# Nanobody recognition of a YokE-like PH domain

The target is a YokE-like PH domain-containing protein from a Bacilli bacterium. Its site spans the N-terminal segment of the sequence shown, several strands, and loops that mix leucines with acidic residues.

Target sequence: MLVIIREELLKRVIKKNHLDPNSIMYKGVAFYQDHNITFLYVITPEELVLSDGKKINKKINLDLISEISIKQIDDLTYEVFICDKQKQIQERFILLDFEEFDKFFEGFKKSDFE

Starting nanobody: QVQLQESGGGLVQAGGSLRLSCAASGSTDGILAVGWYRQAPGKEREFVATILYNGRLKYADSVKGRFTISRDNAKNTVYLQMNSLKPEDTAVYYCAVLSAGRGGGGGMYRYWGQGTQVTVSS

This is the structural model for those sequences.
Amino acid sequence: MLVIIREELLKRVIKKNHLDPNSIMYKGVAFYQDHNITFLYVITPEELVLSDGKKINKKINLDLISEISIKQIDDLTYEVFICDKQKQIQERFILLDFEEFDKFFEGFKKSDFE
Amino acid sequence: QVQLQESGGGLVQAGGSLRLSCAASGSTDGILAVGWYRQAPGKEREFVATILYNGRLKYADSVKGRFTISRDNAKNTVYLQMNSLKPEDTAVYYCAVLSAGRGGGGGMYRYWGQGTQVTVSS
């Protein structure tokens, strides 16, 4: 019944984005609500990668992130905002398991989006 | 295109137990979360429990320690074991699924079952 991250989707994301599989620290499912599109987030020591291995292939250098803002949408979903050092929103997407995502960003400046 | 069938509701005395079942059929290969919600008369539907795609379990504070959500992937079925039931647990219980469809890159959709009545008497 429940779908774990499909092996073929992860392989496609790794290949398209030239990732070293051994460098992946975290991965999970995310989506853009505006276009109702699902994809993977992948965290390496250097980058946050947002990709479905097809139409969506974005990389954000972790050194450029200064703040992560969070808004709980409902009991299951959280909207995440990734901000750069100029306080500009670089990415916005929705997660189901924010607590796993948050573990990697524990050292970053964080704020509740109110 | 996911169809959900709940079962296991009924009348039980306070302190008793019930086990609800939710069987899923149709396009079940994109399911990201399966859970339970409930709605008491005159109240809004509220979250009870869910299983996420990564195996994490979530519970409403009002049911923690008393309710347990579990799954049987071979049967495409999710269960809610409800112990130490209280009159305030009386509600229609709904199974709900959040689905990504088509294995990623597709949209996200929520599907609901028809509901099963749970009544807890004093």

All structures and binding effects here are predicted by computation, not measured. Residues are numbered sequentially along each chain, not by an antibody scheme. Each variant is built on and compared with the baseline, the best design so far.

## T28F/N54K/M108L/R110I

This variant scores far below the starting nanobody. Binder N54 originally hydrogen-bonds to target D97 and E100, M108 rests on target F31 and T38, and R110 pairs with target D74. No reliable pose emerges, so the damage cannot be assigned to one swap.

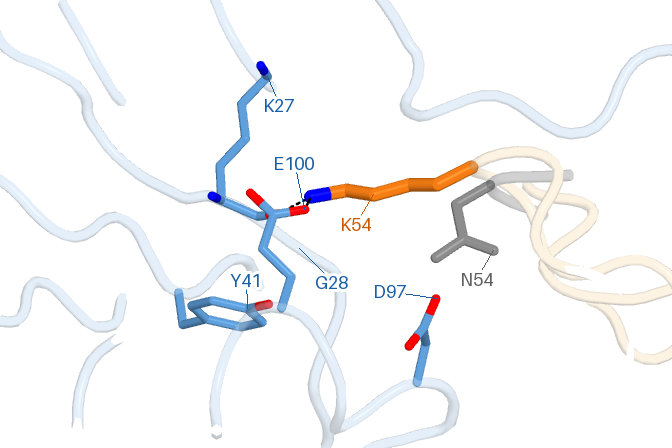
N54K near target D97 and E100, with the old side chain gray, the new one orange and target residues blue. Dashes in these pictures mark polar contacts in a single prediction; the text follows the consensus of the predictions, so the two can differ.

## L52M/G107P

The pair scores below the baseline. Methionine lies against target D97 as leucine does, and proline, like glycine, only grazes target N36. These nearly unchanged contacts do not explain the drop.

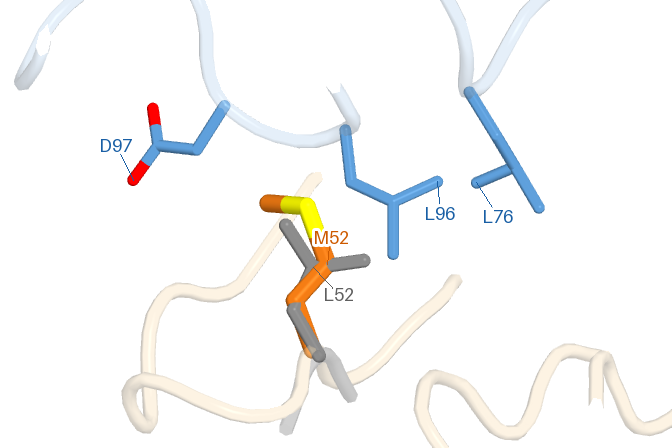
L52M beside target L76, L96 and D97.

## L52F/L98A/A100F/G106N

These swaps score below the baseline. Both phenylalanines find hydrophobic partners, but binder A98 hardly reaches target L96, and binder positions 105 and 106 lose their backbone hydrogen bonds to target T38. The added packing may not repay those losses.

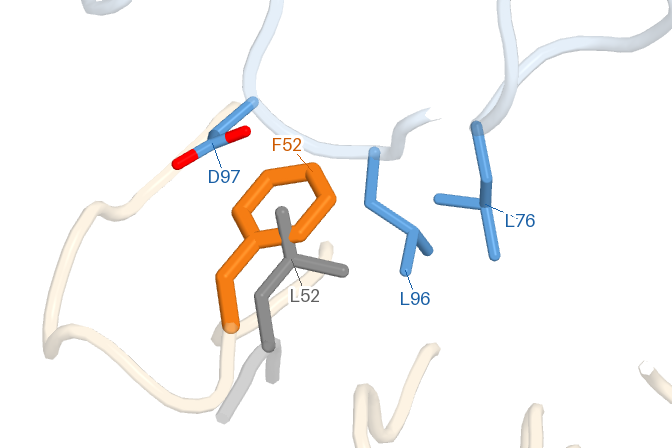
L52F among target L76, L96 and D97.

## V34A/G105T

This variant scores far above the baseline and replaces it. In CDR1, alanine eases away from target M1 and L2, while binder R71 gains a hydrogen bond to the backbone of target V3. In CDR3, threonine trades a backbone bond with target T38 for packing against target L9. More room for the target's N-terminus and a new hydrophobic contact could each help.

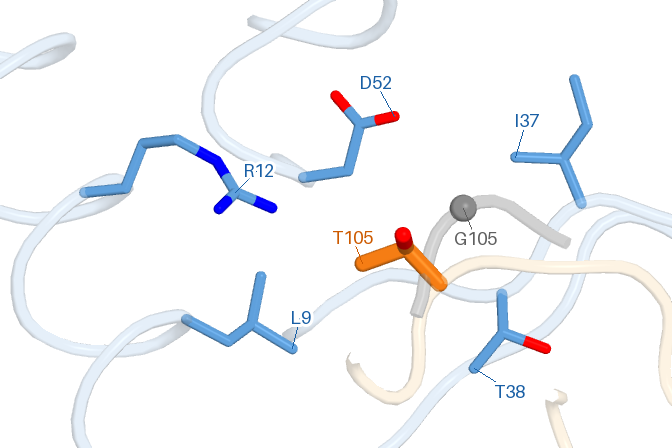
G105T with target L9, R12, T38 and D52.

## T50R/L52F/R56Y/M108L

The combination scores far below the new baseline and yields no dependable pose. Tyrosine cannot keep binder R56's salt bridges to target D97 and E99, and T50R puts a long, charged side chain where threonine meets target L76. Either might upset docking.

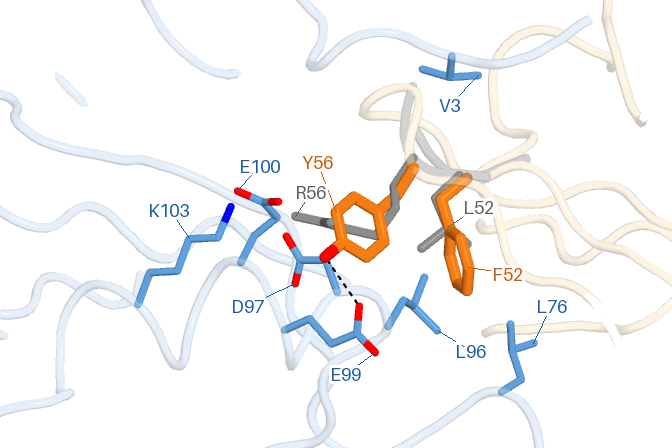
R56Y and L52F near target L76, L96, D97 and E99.

## L98I/S99D/G107P/Y109E

This set scores above the baseline, and all four swaps carry forward. Isoleucine keeps the contact with target L96, which binder M108 now also reaches, and proline settles against target N36. Neither new acid has a lasting partner, and tyrosine's hydrogen bond to target N36 disappears. Proline and β-branched isoleucine may favor a useful CDR3 shape, although G107P's earlier showing with L52M suggests that context matters.

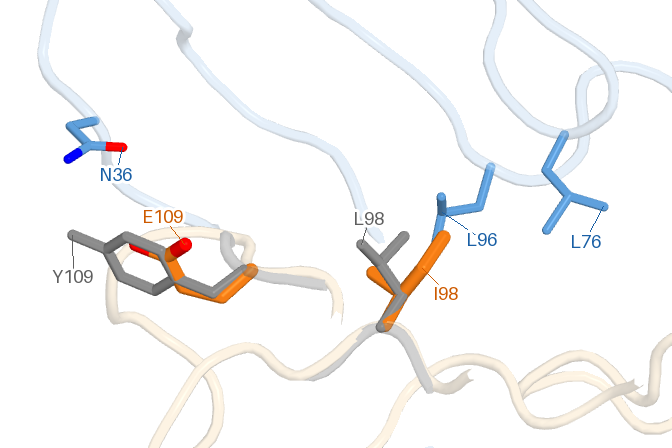
L98I and Y109E with target N36, L76 and L96.

## T28K/I98P/G104K/T105V

The variant scores far below the baseline and cannot be placed with confidence. Proline removes a backbone NH where binder I98 meets target L96, and valine removes the hydroxyl of binder T105, which sits against target L9 and D52. A distorted CDR3 is plausible but unproven.

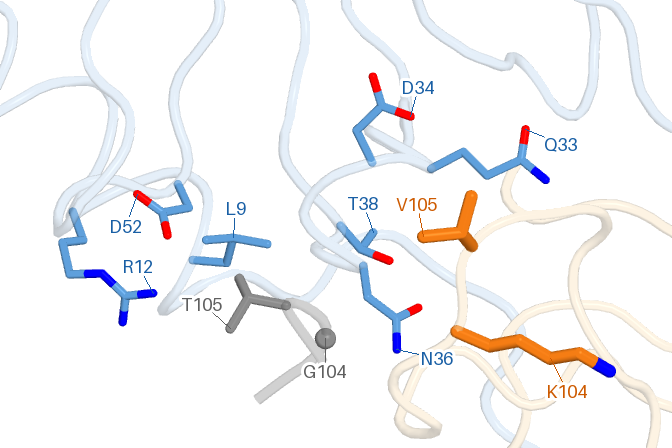
T105V and G104K, laid onto the earlier design's pose, near target L9, R12, T38 and D52.

## I98V/P107E

Together these score far below the baseline. Valine, one carbon shorter, only brushes target L96, and glutamate lacks proline's close fit to target N36. Binder M108 also leaves target L96, and binder T105 loses its backbone bond to target T38, suggesting that CDR3's contacts depend on one another.

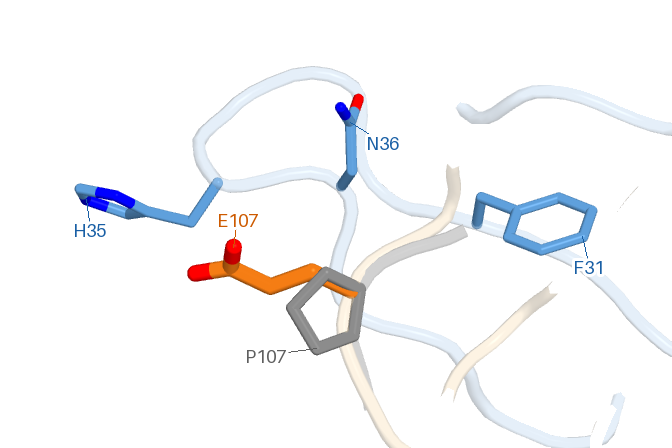
P107E beside target F31, H35 and N36.

## L52Y/I98L/D99S/M108L

This variant scores far below the baseline. Tyrosine spreads across target L76, L96 and D97, while binder L108 engages target H35 instead of L96. Elsewhere, binder F47, Y53 and A100 lose contact with target L76, I5 and T38, respectively. Local gains seem to cost the wider fit.

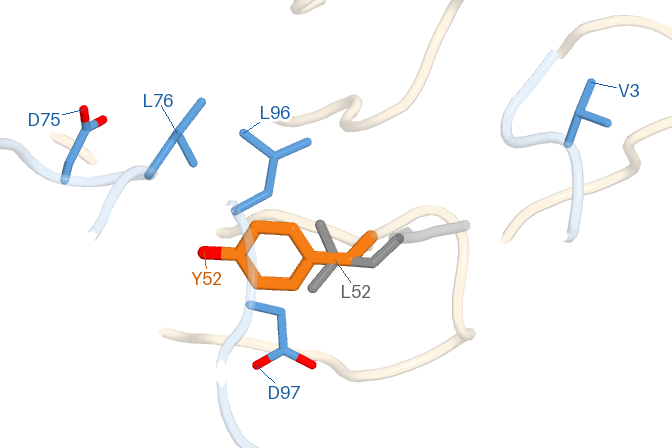
L52Y among target L76, L96 and D97.

## L32N/R56T/T105N/P107A

The four swaps score far below the baseline. Binder T56 offers a hydrogen bond to target D97 in place of arginine's salt bridges. Binder N32 loses target L96, N105 has no stable partner, and G106 lets go of target T38. Weakening charge pairing and backbone pairing together probably contributes.

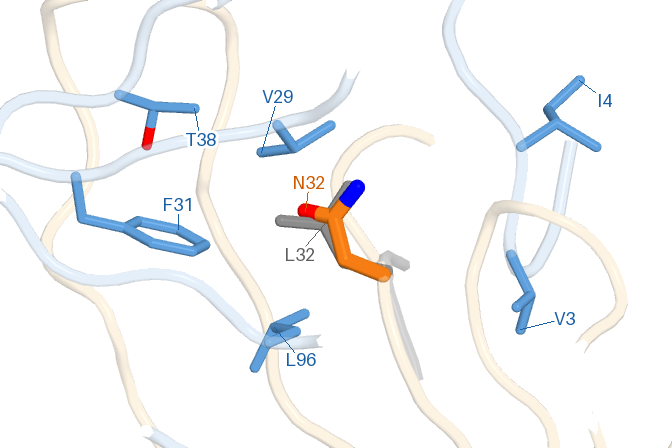
L32N near target V29, F31 and L96.

## G104A/G106R/M108E/R110N

This set scores far below the baseline, and the pose moves. Binder positions 106, 108 and 110 all disengage, giving up backbone bonds to target T38, packing on target F31 and L96, and the salt bridge to target D74. Glutamate is likely a poor substitute for methionine on that nonpolar patch, since burying charge is costly.

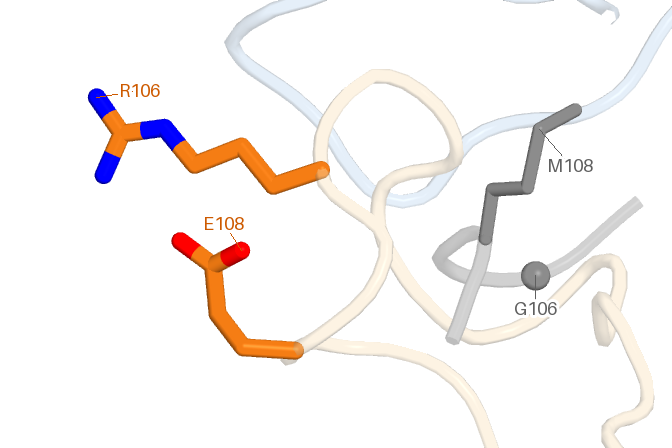
G106R and M108E, with the old binder laid onto the new pose and no target residue close enough to draw.

## L52H/P107Y

The pair scores far below the baseline. Histidine contacts target L96 instead of D97, and tyrosine contacts target H35 and I37 instead of N36. Binder F47 and Y53 lose target L76 and L96, respectively, so the new rings may displace useful neighbors.

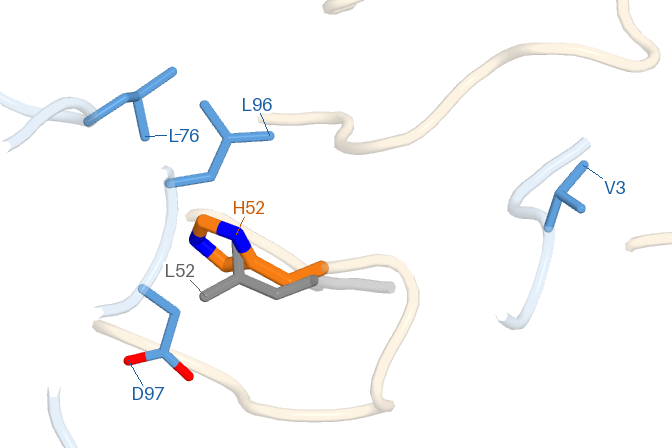
L52H beside target L76, L96 and D97.

## L32N/G103D

This variant scores about level with the baseline and is not kept. Here asparagine preserves leucine's contacts with target V29 and L96, while aspartate forms salt bridges to target R12 and K54. Both swaps may be neutral, or their effects may cancel; exposed salt bridges often add little because water competes for the charges.

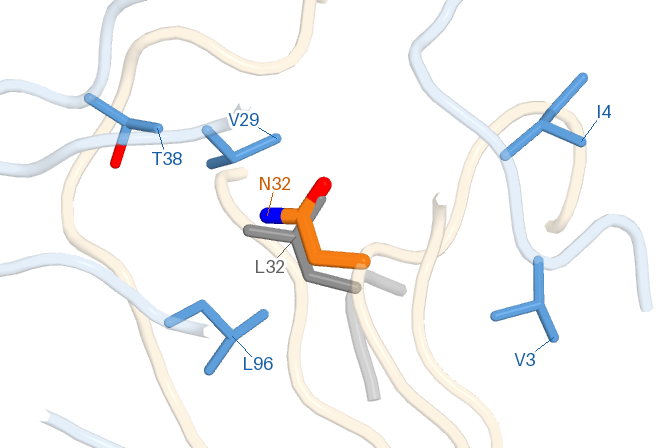
L32N with target V29, T38 and L96.

## D29E/R110E

These swaps score below the baseline. Binder E29 keeps aspartate's charge but loses its close hold on target R6, so length may matter. Reversing the charge at binder position 110 removes the salt bridge to target D74.

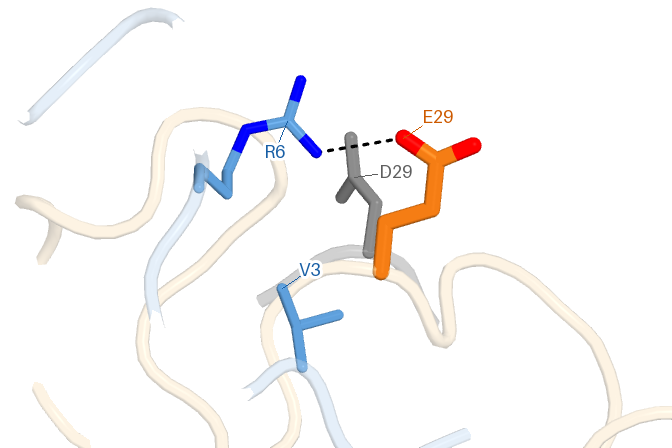
D29E near target V3 and R6.

## G106S/R110N

The variant scores far below the baseline, with a shifted pose. Serine loses glycine's backbone bonds to target T38, and asparagine loses the pairing with target D74. Every replacement tried at binder G106 loses those bonds, suggesting that they need glycine's small size or backbone freedom, though none is tested alone.

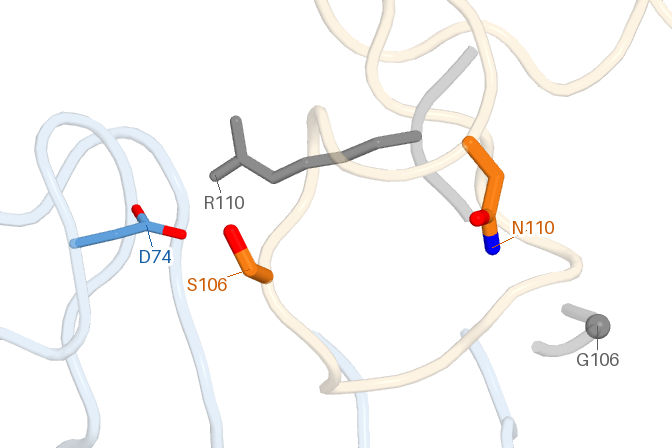
G106S and R110N near target D74, with the old binder laid onto the new pose.

## D29R/I98L

This pair scores far below the baseline. Arginine loses aspartate's contact with target R6, plausibly through charge repulsion. Leucine still meets target L96, but binder M108 no longer does, as also happens in the other variants that replace isoleucine with leucine or valine.

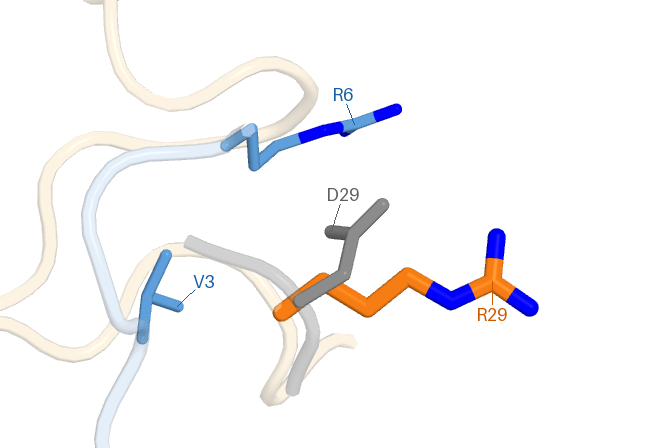
D29R beside target V3 and R6.

## V34A/L98I/S99D/G105T/G107P/Y109E

The best design overall combines these six swaps. It scores far above the start, and its predicted interface is moderately confident.

Final nanobody: QVQLQESGGGLVQAGGSLRLSCAASGSTDGILAAGWYRQAPGKEREFVATILYNGRLKYADSVKGRFTISRDNAKNTVYLQMNSLKPEDTAVYYCAVIDAGRGGTGPMERYWGQGTQVTVSS

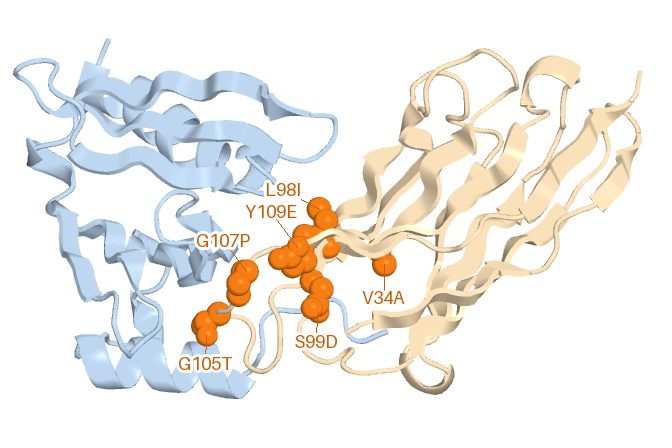
The final complex, with the target pale blue, the binder pale orange and side chains that differ from the start as orange spheres.

## What this target wants from a binder

Because swaps always come in groups, preferences at single positions are inferences. In the binder's CDR3, the predictions favor isoleucine at 98 and methionine at 108 to cover target L96 and F31. They also favor threonine at 105 against target L9, glycine at 106 for backbone pairing with target T38, and proline at 107 against target N36.

Around these, the predictions favor complementary charges: binder R56 facing target D97 and E99, binder R110 facing target D74, and binder D29 beside target R6. A small side chain at binder 34 appears to suit the target's N-terminus, which framework residues hold. Binder Y53, never varied, lays its aromatic ring across target I4, I5, V29 and L96.

The predictions disfavor variants that replace binder L52 with methionine or a ring, add a side chain at binder 106, or remove or reverse the matched charges. New contacts seldom make up for disturbing these established ones.